# Fitting a nanobody to a peptidase S24/S26 domain

A surface that mixes greasy side chains with charges of both signs poses a chemical problem: a binder must cover the nonpolar parts without stranding polar groups away from water. The target here, a peptidase S24/S26A/S26B/S26C domain-containing protein from Sphingomonadales, presented such a mixture across its strands and loops.

Target sequence: MGTLKLFRPTPKAVTPELTLHDVPFELASHEVPFFLCDTPAGFPSPAQDDMQEPIDLGAWLVEHPAASYIMRVDGQSMSGAGINDGDLIVVNRAKKPRAGAIVVALVHGDRTLKRLRFVDGRHWLVPEAEGFADILVDEHVEIWGVVVGVARKMA

Starting nanobody (VHH): QWQLVESGGGLVQAGGSLRLSCTASGFEYEADEEGWYRQTAGNEREWVAFIEGHTPSQYADSVKGRFTISRDNAKNTVYLQMNSLKPEDTAVYYCATLTWDDGLRLSWGQGTPVTVSS

A model of the two together, with the target as the first chain:
């Protein structure tokens, strides 16, 4: 019985003349070195052939900041898709939901995280873990947004 | 504003073929998720085929291998090629567009009747 807690990180203090949807994604660069290491046993060399253009992970993960929200996952219903309890997910509310997408949906007003499937002429919200039920997409279901990224801190 | 117009229905003998067309006419048609449904008297509409952007088309088991859905984006037209028709394929065929505004919504055309004689 997984649940999804809506979590919107508290933005840094912003003056009253701005709203969140009018505030551009913070552009203070957090670029870090980016390497392509093809050898499982090898270590990248920062100054050598493996170095790519630096990457800002936030800008990479959140392509459309004006349409996107970050939420924290509370539950296990999508663990089979690699989304675990405590993860942060990036949700794009302007992206059209399509079969195969992971979505945040409202089911009788309650938020849930599921995969959208099209099976035998009907759309379904399907968990990716045992012990959770499929939910038919009907008039009581609203697709709130499409999950476009997952972030997890390991340490 | 747009509306869906089906055409191509008619009378055909069992074993024959028919090609249905569904054209969006009017302004601002931007959907790329369409389906075909069919309805016999006294029954609910039955899903037949679905086409969505970049995914393979899907079909009801009763028509799989006999029917093919396709889309011509330049003409905003969706086709249903119906081969090896059977009397049980007799129905009014409807084209539908799926939209995801405040939830899933189906917008229907007026339908085109298909009769398959023995």
């Amino acid at each position: 019985m997984g649940t999804l807690k809506l979590f919107r990180p508290t933005p840094k203090a912003v003056t009253p003349e701005l709203t969140l949807h009018d505030v551009p994604f913070e552009l203070a660069s957090h670029e870090v070195p980016f390497f392509l290491c093809d050898t499982p046993a090898g270590f990248p060399s920062p100054a050598q052939d493996d170095m790519q253009e630096p990457i800002d992970l936030g800008a990479w993960l959140v392509e459309h900041p004006a349409a996107s929200y970050i939420m924290r996952v509370d539950g296990q219903s999508m663990s089979g898709a690699g989304i675990n309890d405590g993860d942060l997910i990036v949700v794009n509310r302007a992206k059209k939901p399509r079969a195969g997408a992971i979505v945040v949906a409202l089911v009788h007003g309650d938020r849930t995280l599921k995969r959208l499937r099209f099976v035998d002429g009907r759309h379904w919200l399907v968990p990716e873990a045992e012990g959770f039920a499929d939910i038919l997409v009907d008039e009581h279901v609203e697709i709130w947004g499409v999950v476009v990224g997952v972030a997890r801190k390991m340490a | 504003q747009w509306q869906l117009v089906e055409s191509g229905g008619g009378l055909v003998q069992a074993g024959g073929s028919l090609r249905l067309s569904c054209t969006a006419s009017g302004f601002e048609y931007e959907a790329d998720e369409e389906g075909w449904y069919r309805q016999t008297a006294g029954n609910e509409r039955e899903w037949v085929a679905f086409i969505e952007g970049h995914t393979p088309s899907q079909y009801a088991d009763s028509v799989k291998g006999r029917f093919t859905i396709s889309r011509d984006n330049a003409k905003n037209t969706v086709y249903l090629q119906m081969n090896s028709l059977k009397p049980e394929d007799t129905a009014v065929y409807y084209c539908a567009t799926l939209t995801w505004d405040d939830g899933l919504r189906l917008s229907w055309g007026q339908g085109t009747p298909v009769t398959v004689s023995s």

All structures and binding changes came from computer prediction, with nothing measured at the bench. Residues are numbered sequentially along each chain, not by an antibody scheme. Each design was made by mutating the parent, the best nanobody up to that point. The first parent, the starting sequence, could not be placed reliably on the target.

## 1. Glu30→Arg/Trp100→Tyr

Glu30→Arg in CDR1 with Trp100→Tyr in CDR3 came out behind in the prediction. One mutation reversed a charge and the other shrank an aromatic side chain. Neither this design nor its parent docked convincingly, so no contacts could explain the difference.

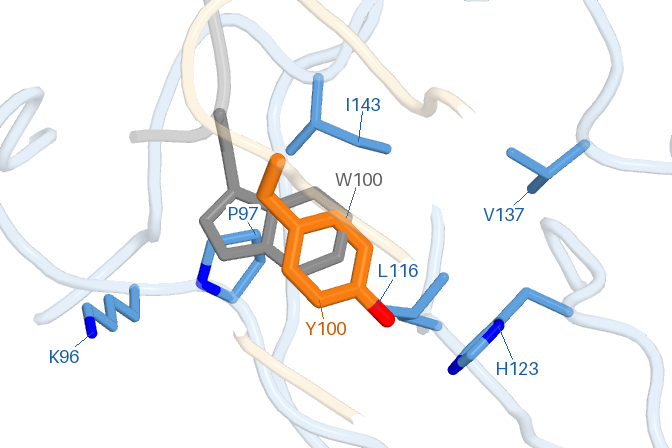
Trp100→Tyr, with the old side chain in gray, the new one in orange, and target residues including Pro97, His123 and Ile143 in blue. Throughout, dashed lines are the polar contacts of just the one model drawn; the text goes by what most predictions agree on, which may be fewer bonds.

## 2. Gly53→Asp/Asp102→Arg

Gly53→Asp/Asp102→Arg was predicted to strengthen binding and became the parent. A credible complex now appeared. In CDR3, Arg102 lay against target Glu142 in a salt bridge, and its backbone hydrogen-bonded to that of target Ile143. Swapping an acid for a base plausibly suited this acidic spot, despite the like charge of target Arg93 nearby. Asp53 in CDR2 only grazed target Arg98, though neither mutation was tested alone.

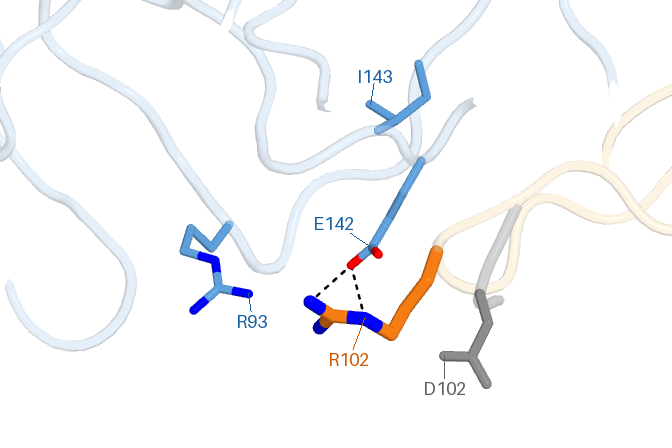
Asp102→Arg with target Arg93, Glu142 and Ile143.

## 3. Phe50→Tyr/Leu106→Lys

The predicted effect of Phe50→Tyr/Leu106→Lys was positive, and both mutations were carried forward. Either ring at CDR2 position 50 rested on target Phe118, while CDR3 position 106 had no lasting target contact before or after. Binder Glu52 lost a hydrogen bond to the backbone of target Ala99. These contacts did not account for the gain.

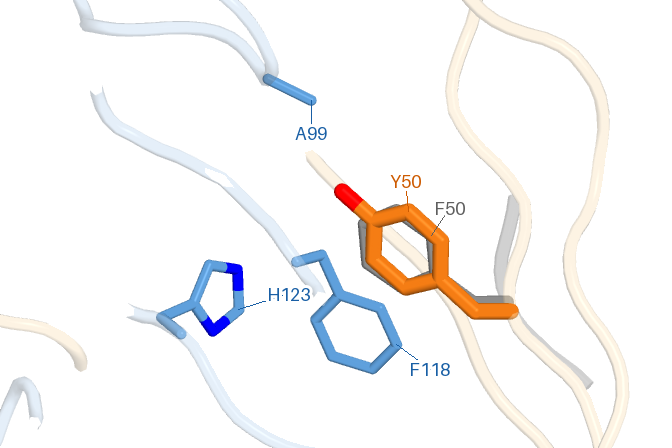
Phe50→Tyr with target Ala99, Phe118 and His123.

## 4. Gln58→Tyr/Trp100→Leu

Gln58→Tyr/Trp100→Leu was predicted to weaken binding. The parent's Trp100 had spanned a largely nonpolar target patch of Pro97, Leu116, His123, Val137 and Ile143. Leucine reached only His123, probably being too small to replace the indole. In CDR2, Tyr58 still met target Phe118 but lacked glutamine's hydrogen bond to its backbone. The nanobody shifted, bringing its Tyr50 onto target His123 and taking its His54 off target Arg98.

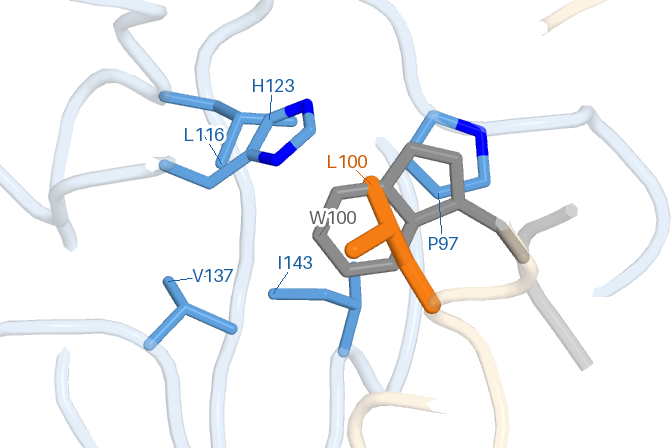
Trp100→Leu with target Pro97, Leu116, His123, Val137 and Ile143.

## 5. Gln58→Tyr/Trp100→Ser

With Gln58→Tyr/Trp100→Ser, the design fell far behind the parent in the prediction. Ser100 held none of tryptophan's contacts, and Tyr58 again lacked the hydrogen bond. Only position 100 differed from design 4, suggesting that a small polar side chain served the greasy patch even less well than leucine.

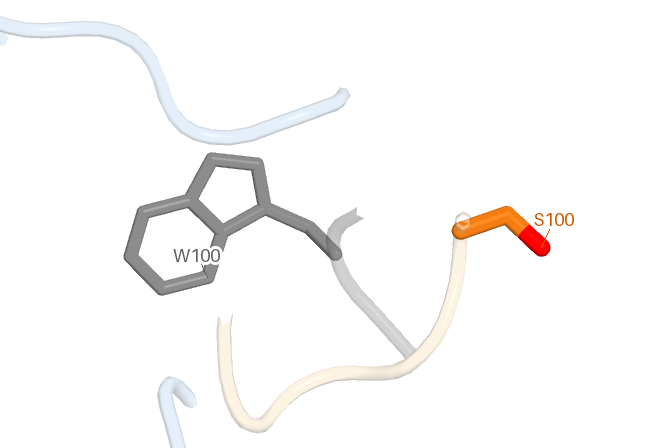
Trp100→Ser, with the old binder overlaid on the new pose and no target residue near enough to draw.

## 6. Glu33→Leu/Tyr50→Val/Glu52→Met

Glu33→Leu/Tyr50→Val/Glu52→Met had a strongly negative predicted effect, leaving no trustworthy placement. In the parent, Glu33 of CDR1 had hydrogen-bonded to target His123, Tyr50 had leaned on target Phe118, and Glu52 had skimmed target Arg98 and Ala99. Losing the hydrogen bond, the ring or the negative charges could each have contributed.

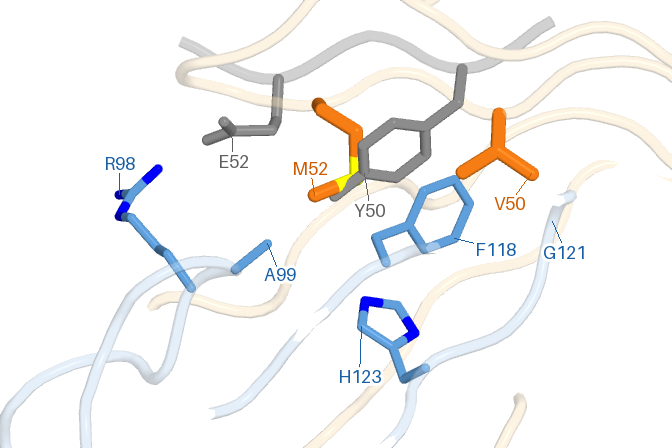
Glu52→Met and Tyr50→Val with target Arg98, Ala99, Phe118, Gly121 and His123.

## 7. Gln58→Val/Trp100→Leu

Gln58→Val/Trp100→Leu was predicted to weaken binding greatly, and the docking again became uncertain. Design 4 had the same Leu100 and lost less, so valine was poorer than tyrosine at position 58 in this background. Its short, branched side chain may have been unable to reach target Phe118.

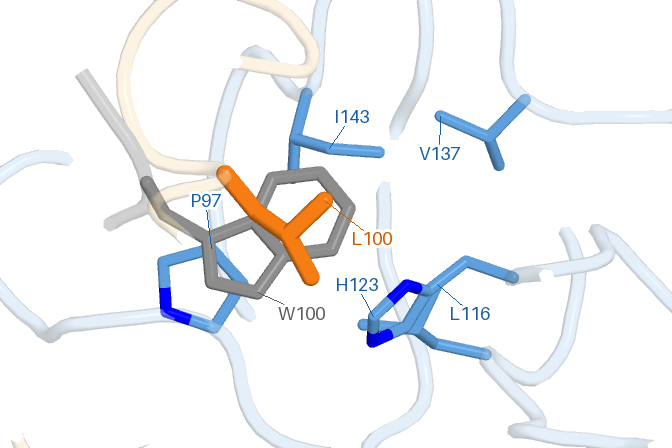
Trp100→Leu shown with target residues including Pro97, His123 and Ile143.

## 8. Glu52→Pro/Leu98→Asp

The prediction put Glu52→Pro/Leu98→Asp behind the parent. Pro52 gave up glutamate's faint contacts with target Arg98 and Ala99, and binder His54 lost its hydrogen bond to that arginine, perhaps because proline constrained CDR2. Binder position 98, in CDR3, only brushed target His123 as either leucine or aspartate.

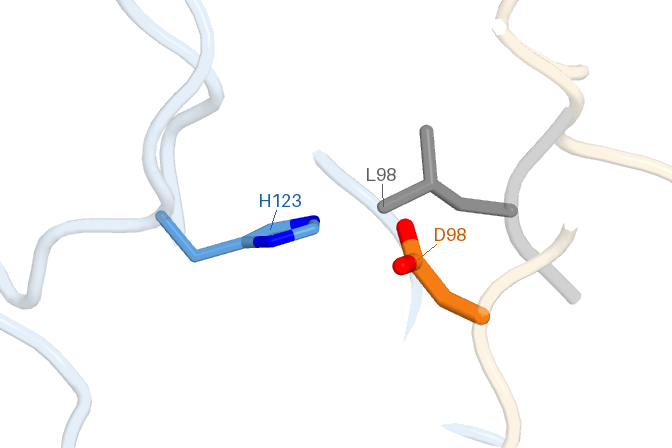
Leu98→Asp with target His123.

## 9. Tyr50→Phe/Gly103→Pro

Tyr50→Phe/Gly103→Pro came out ahead in the prediction and replaced design 3 as the parent. The restored Phe50 stayed against target Phe118. Gly103 had grazed target Val141, whereas Pro103 made no persistent contact.

Hydrogen bonds to the target backbone were reshuffled: binder Glu52 gained one to Ala99, binder Gln58 lost its bond to Phe118, and binder Arg102 gained one to Arg93 while losing its main-chain pairing with Ile143. Proline may have stiffened CDR3 usefully, but its effect was not isolated.

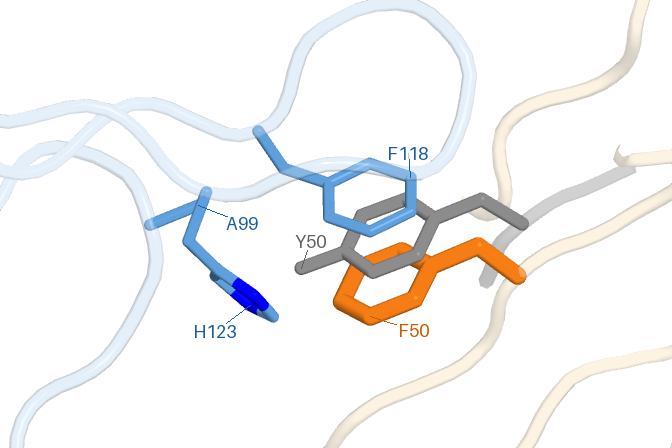
Tyr50→Phe with target Ala99, Phe118 and His123.

## 10. Glu33→Asp/Leu98→Glu/Asp101→Arg

Glu33→Asp/Leu98→Glu/Asp101→Arg left predicted binding about level, so the parent stayed. Asp33 kept the hydrogen bond to target His123, which Glu98 now bonded as well. Arg101 lost aspartate's marginal contact with target Lys96, and binder Arg102 lost hydrogen bonds to the backbone of target Arg93 and Ile143. Gains and losses may have cancelled.

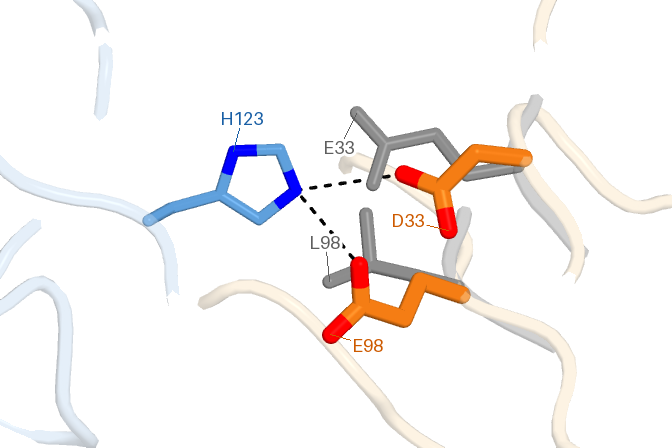
Glu33→Asp and Leu98→Glu with target His123.

## 11. Glu30→Ser/Glu33→Asp/Asp101→Arg

For Glu30→Ser/Glu33→Asp/Asp101→Arg, the predicted effect was negative. Position 30 remained off the interface, and this time the shorter Asp33 scarcely reached target His123. Arg101 hydrogen-bonded to the backbone of target Ala94, and binder Asp53 formed a salt bridge with target Lys96. That apparently did not compensate for binder Arg102 losing its bonds to the backbone of target Arg93, Ile143 and Trp144.

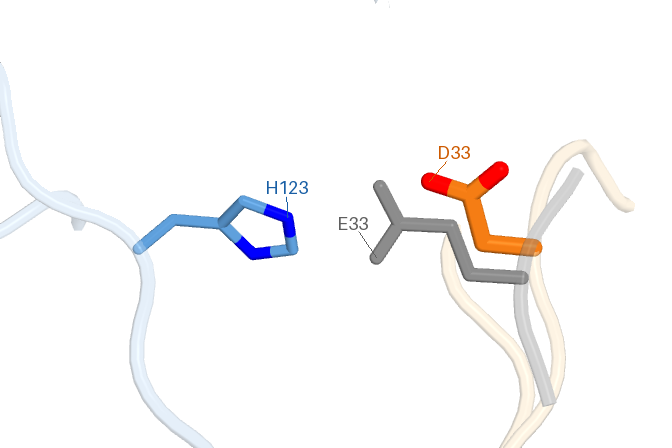
Glu33→Asp with target His123.

## 12. His54→Asp/Leu104→Gly

His54→Asp/Leu104→Gly finished far behind in the prediction. His54 in CDR2 had lain against target Arg98, which aspartate hardly touched despite its complementary charge. The ring's flat face may have mattered more than charge. Position 104 stayed on the fringe of target Val137 and Asp138, while the nanobody shifted and its Glu52 lost contacts with target Arg98 and Ala99.

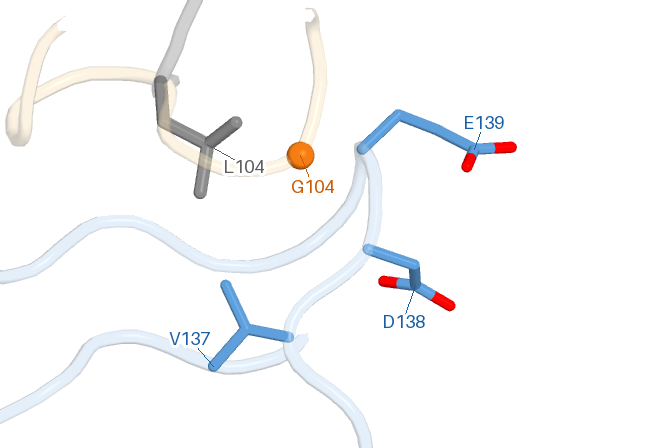
Leu104→Gly with target Val137, Asp138 and Glu139, the old binder overlaid on the new pose.

## 13. Thr99→His/Asp101→Arg

Thr99→His/Asp101→Arg was predicted to weaken binding sharply. Both original CDR3 residues had lightly touched target Lys96, and neither replacement found a steady partner. Binder Glu33 no longer pressed against target His123, and binder Arg102 lost its bond to the backbone of target Arg93. Added positive charge near a basic loop may have hurt, but these modest changes did not explain so large a drop.

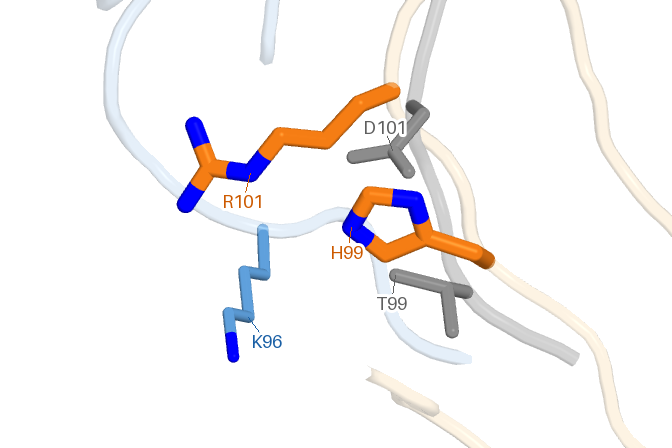
Asp101→Arg and Thr99→His with target Lys96.

## 14. Leu98→Glu/Asp101→Arg/Leu104→Gly

Leu98→Glu/Asp101→Arg/Leu104→Gly was predicted to strengthen binding, and this design became the parent. In a shifted pose, Arg101 lay along target Glu142, hydrogen-bonded to the backbone of target Arg93 and Ile143, and paired its own backbone with the latter. Glu98 and Gly104 made only glancing contacts. The salt bridge to target Lys96 passed from binder Asp32 to Glu52.

Arg101 had brought no net gain in designs 10, 11 and 13, nor had Gly104 in design 12, so the combination seemed to matter. Glycine's flexibility may have let the arginine reach the target strand.

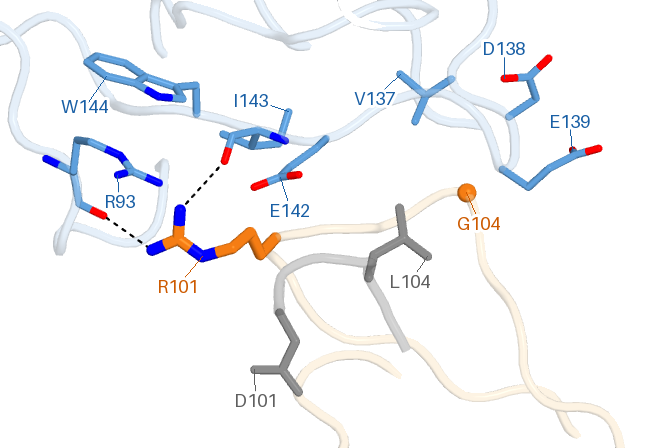
Asp101→Arg and Leu104→Gly with target residues including Arg93, Glu139, Glu142 and Ile143.

## 15. Asp32→Tyr/His54→Asp

The predicted effect of Asp32→Tyr/His54→Asp was strongly negative. Tyr32 in CDR1 lost aspartate's slight contact with target Lys96, and Asp54 let go of target Arg98. Binder Asp53 replaced Glu52 in the salt bridge to target Lys96, while binder Trp100 came off target Ile143. His54→Asp thus accompanied a large loss again, although it was never tested alone.

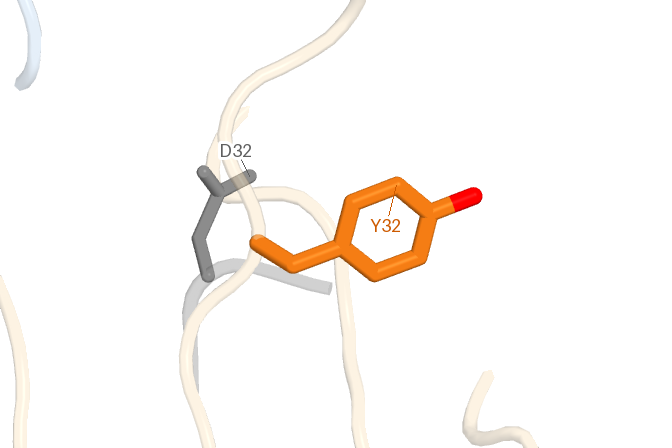
Asp32→Tyr, with no target residue close enough to draw.

## The best design and what the target wants

Design 14 was the best overall, far ahead of the start in the prediction and with a confidently modelled interface. It carried Gly53→Asp/Leu98→Glu/Asp101→Arg/Asp102→Arg/Gly103→Pro/Leu104→Gly/Leu106→Lys.

Final nanobody: QWQLVESGGGLVQAGGSLRLSCTASGFEYEADEEGWYRQTAGNEREWVAFIEDHTPSQYADSVKGRFTISRDNAKNTVYLQMNSLKPEDTAVYYCATETWRRPGRKSWGQGTPVTVSS

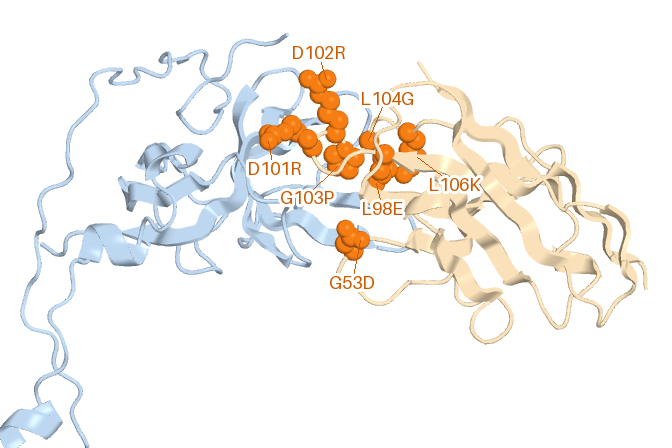
The whole final complex, with the target in pale blue, the binder in pale orange and side chains that differ from the start as orange spheres.

In CDR3, the predictions favored a large aromatic followed by positive charge. Trp100 covered the target's Ala94–Pro97 loop and Ile143. Arg102 and, given suitable neighbors, Arg101 engaged the strand at target Glu142. Pro103 ended up against target His123, Val137 and Ile143, and Arg105 met target Glu139.

Around target Phe118, the favored binder offered aromatic rings at framework Trp47 and position 50, together with Gln58. Its framework Tyr37 hydrogen-bonded to the backbone of target Gly121, though Tyr37, Trp47 and Arg105 were never varied. At the basic loop, it placed an acid, Glu52, by target Lys96 and a ring, His54, on target Arg98.

The predictions disfavored designs that shrank Trp100, put valine at 58 or aspartate at 54, or made positions 33, 50 and 52 aliphatic together. Because mutations came in groups, most of these preferences were inferred from combinations.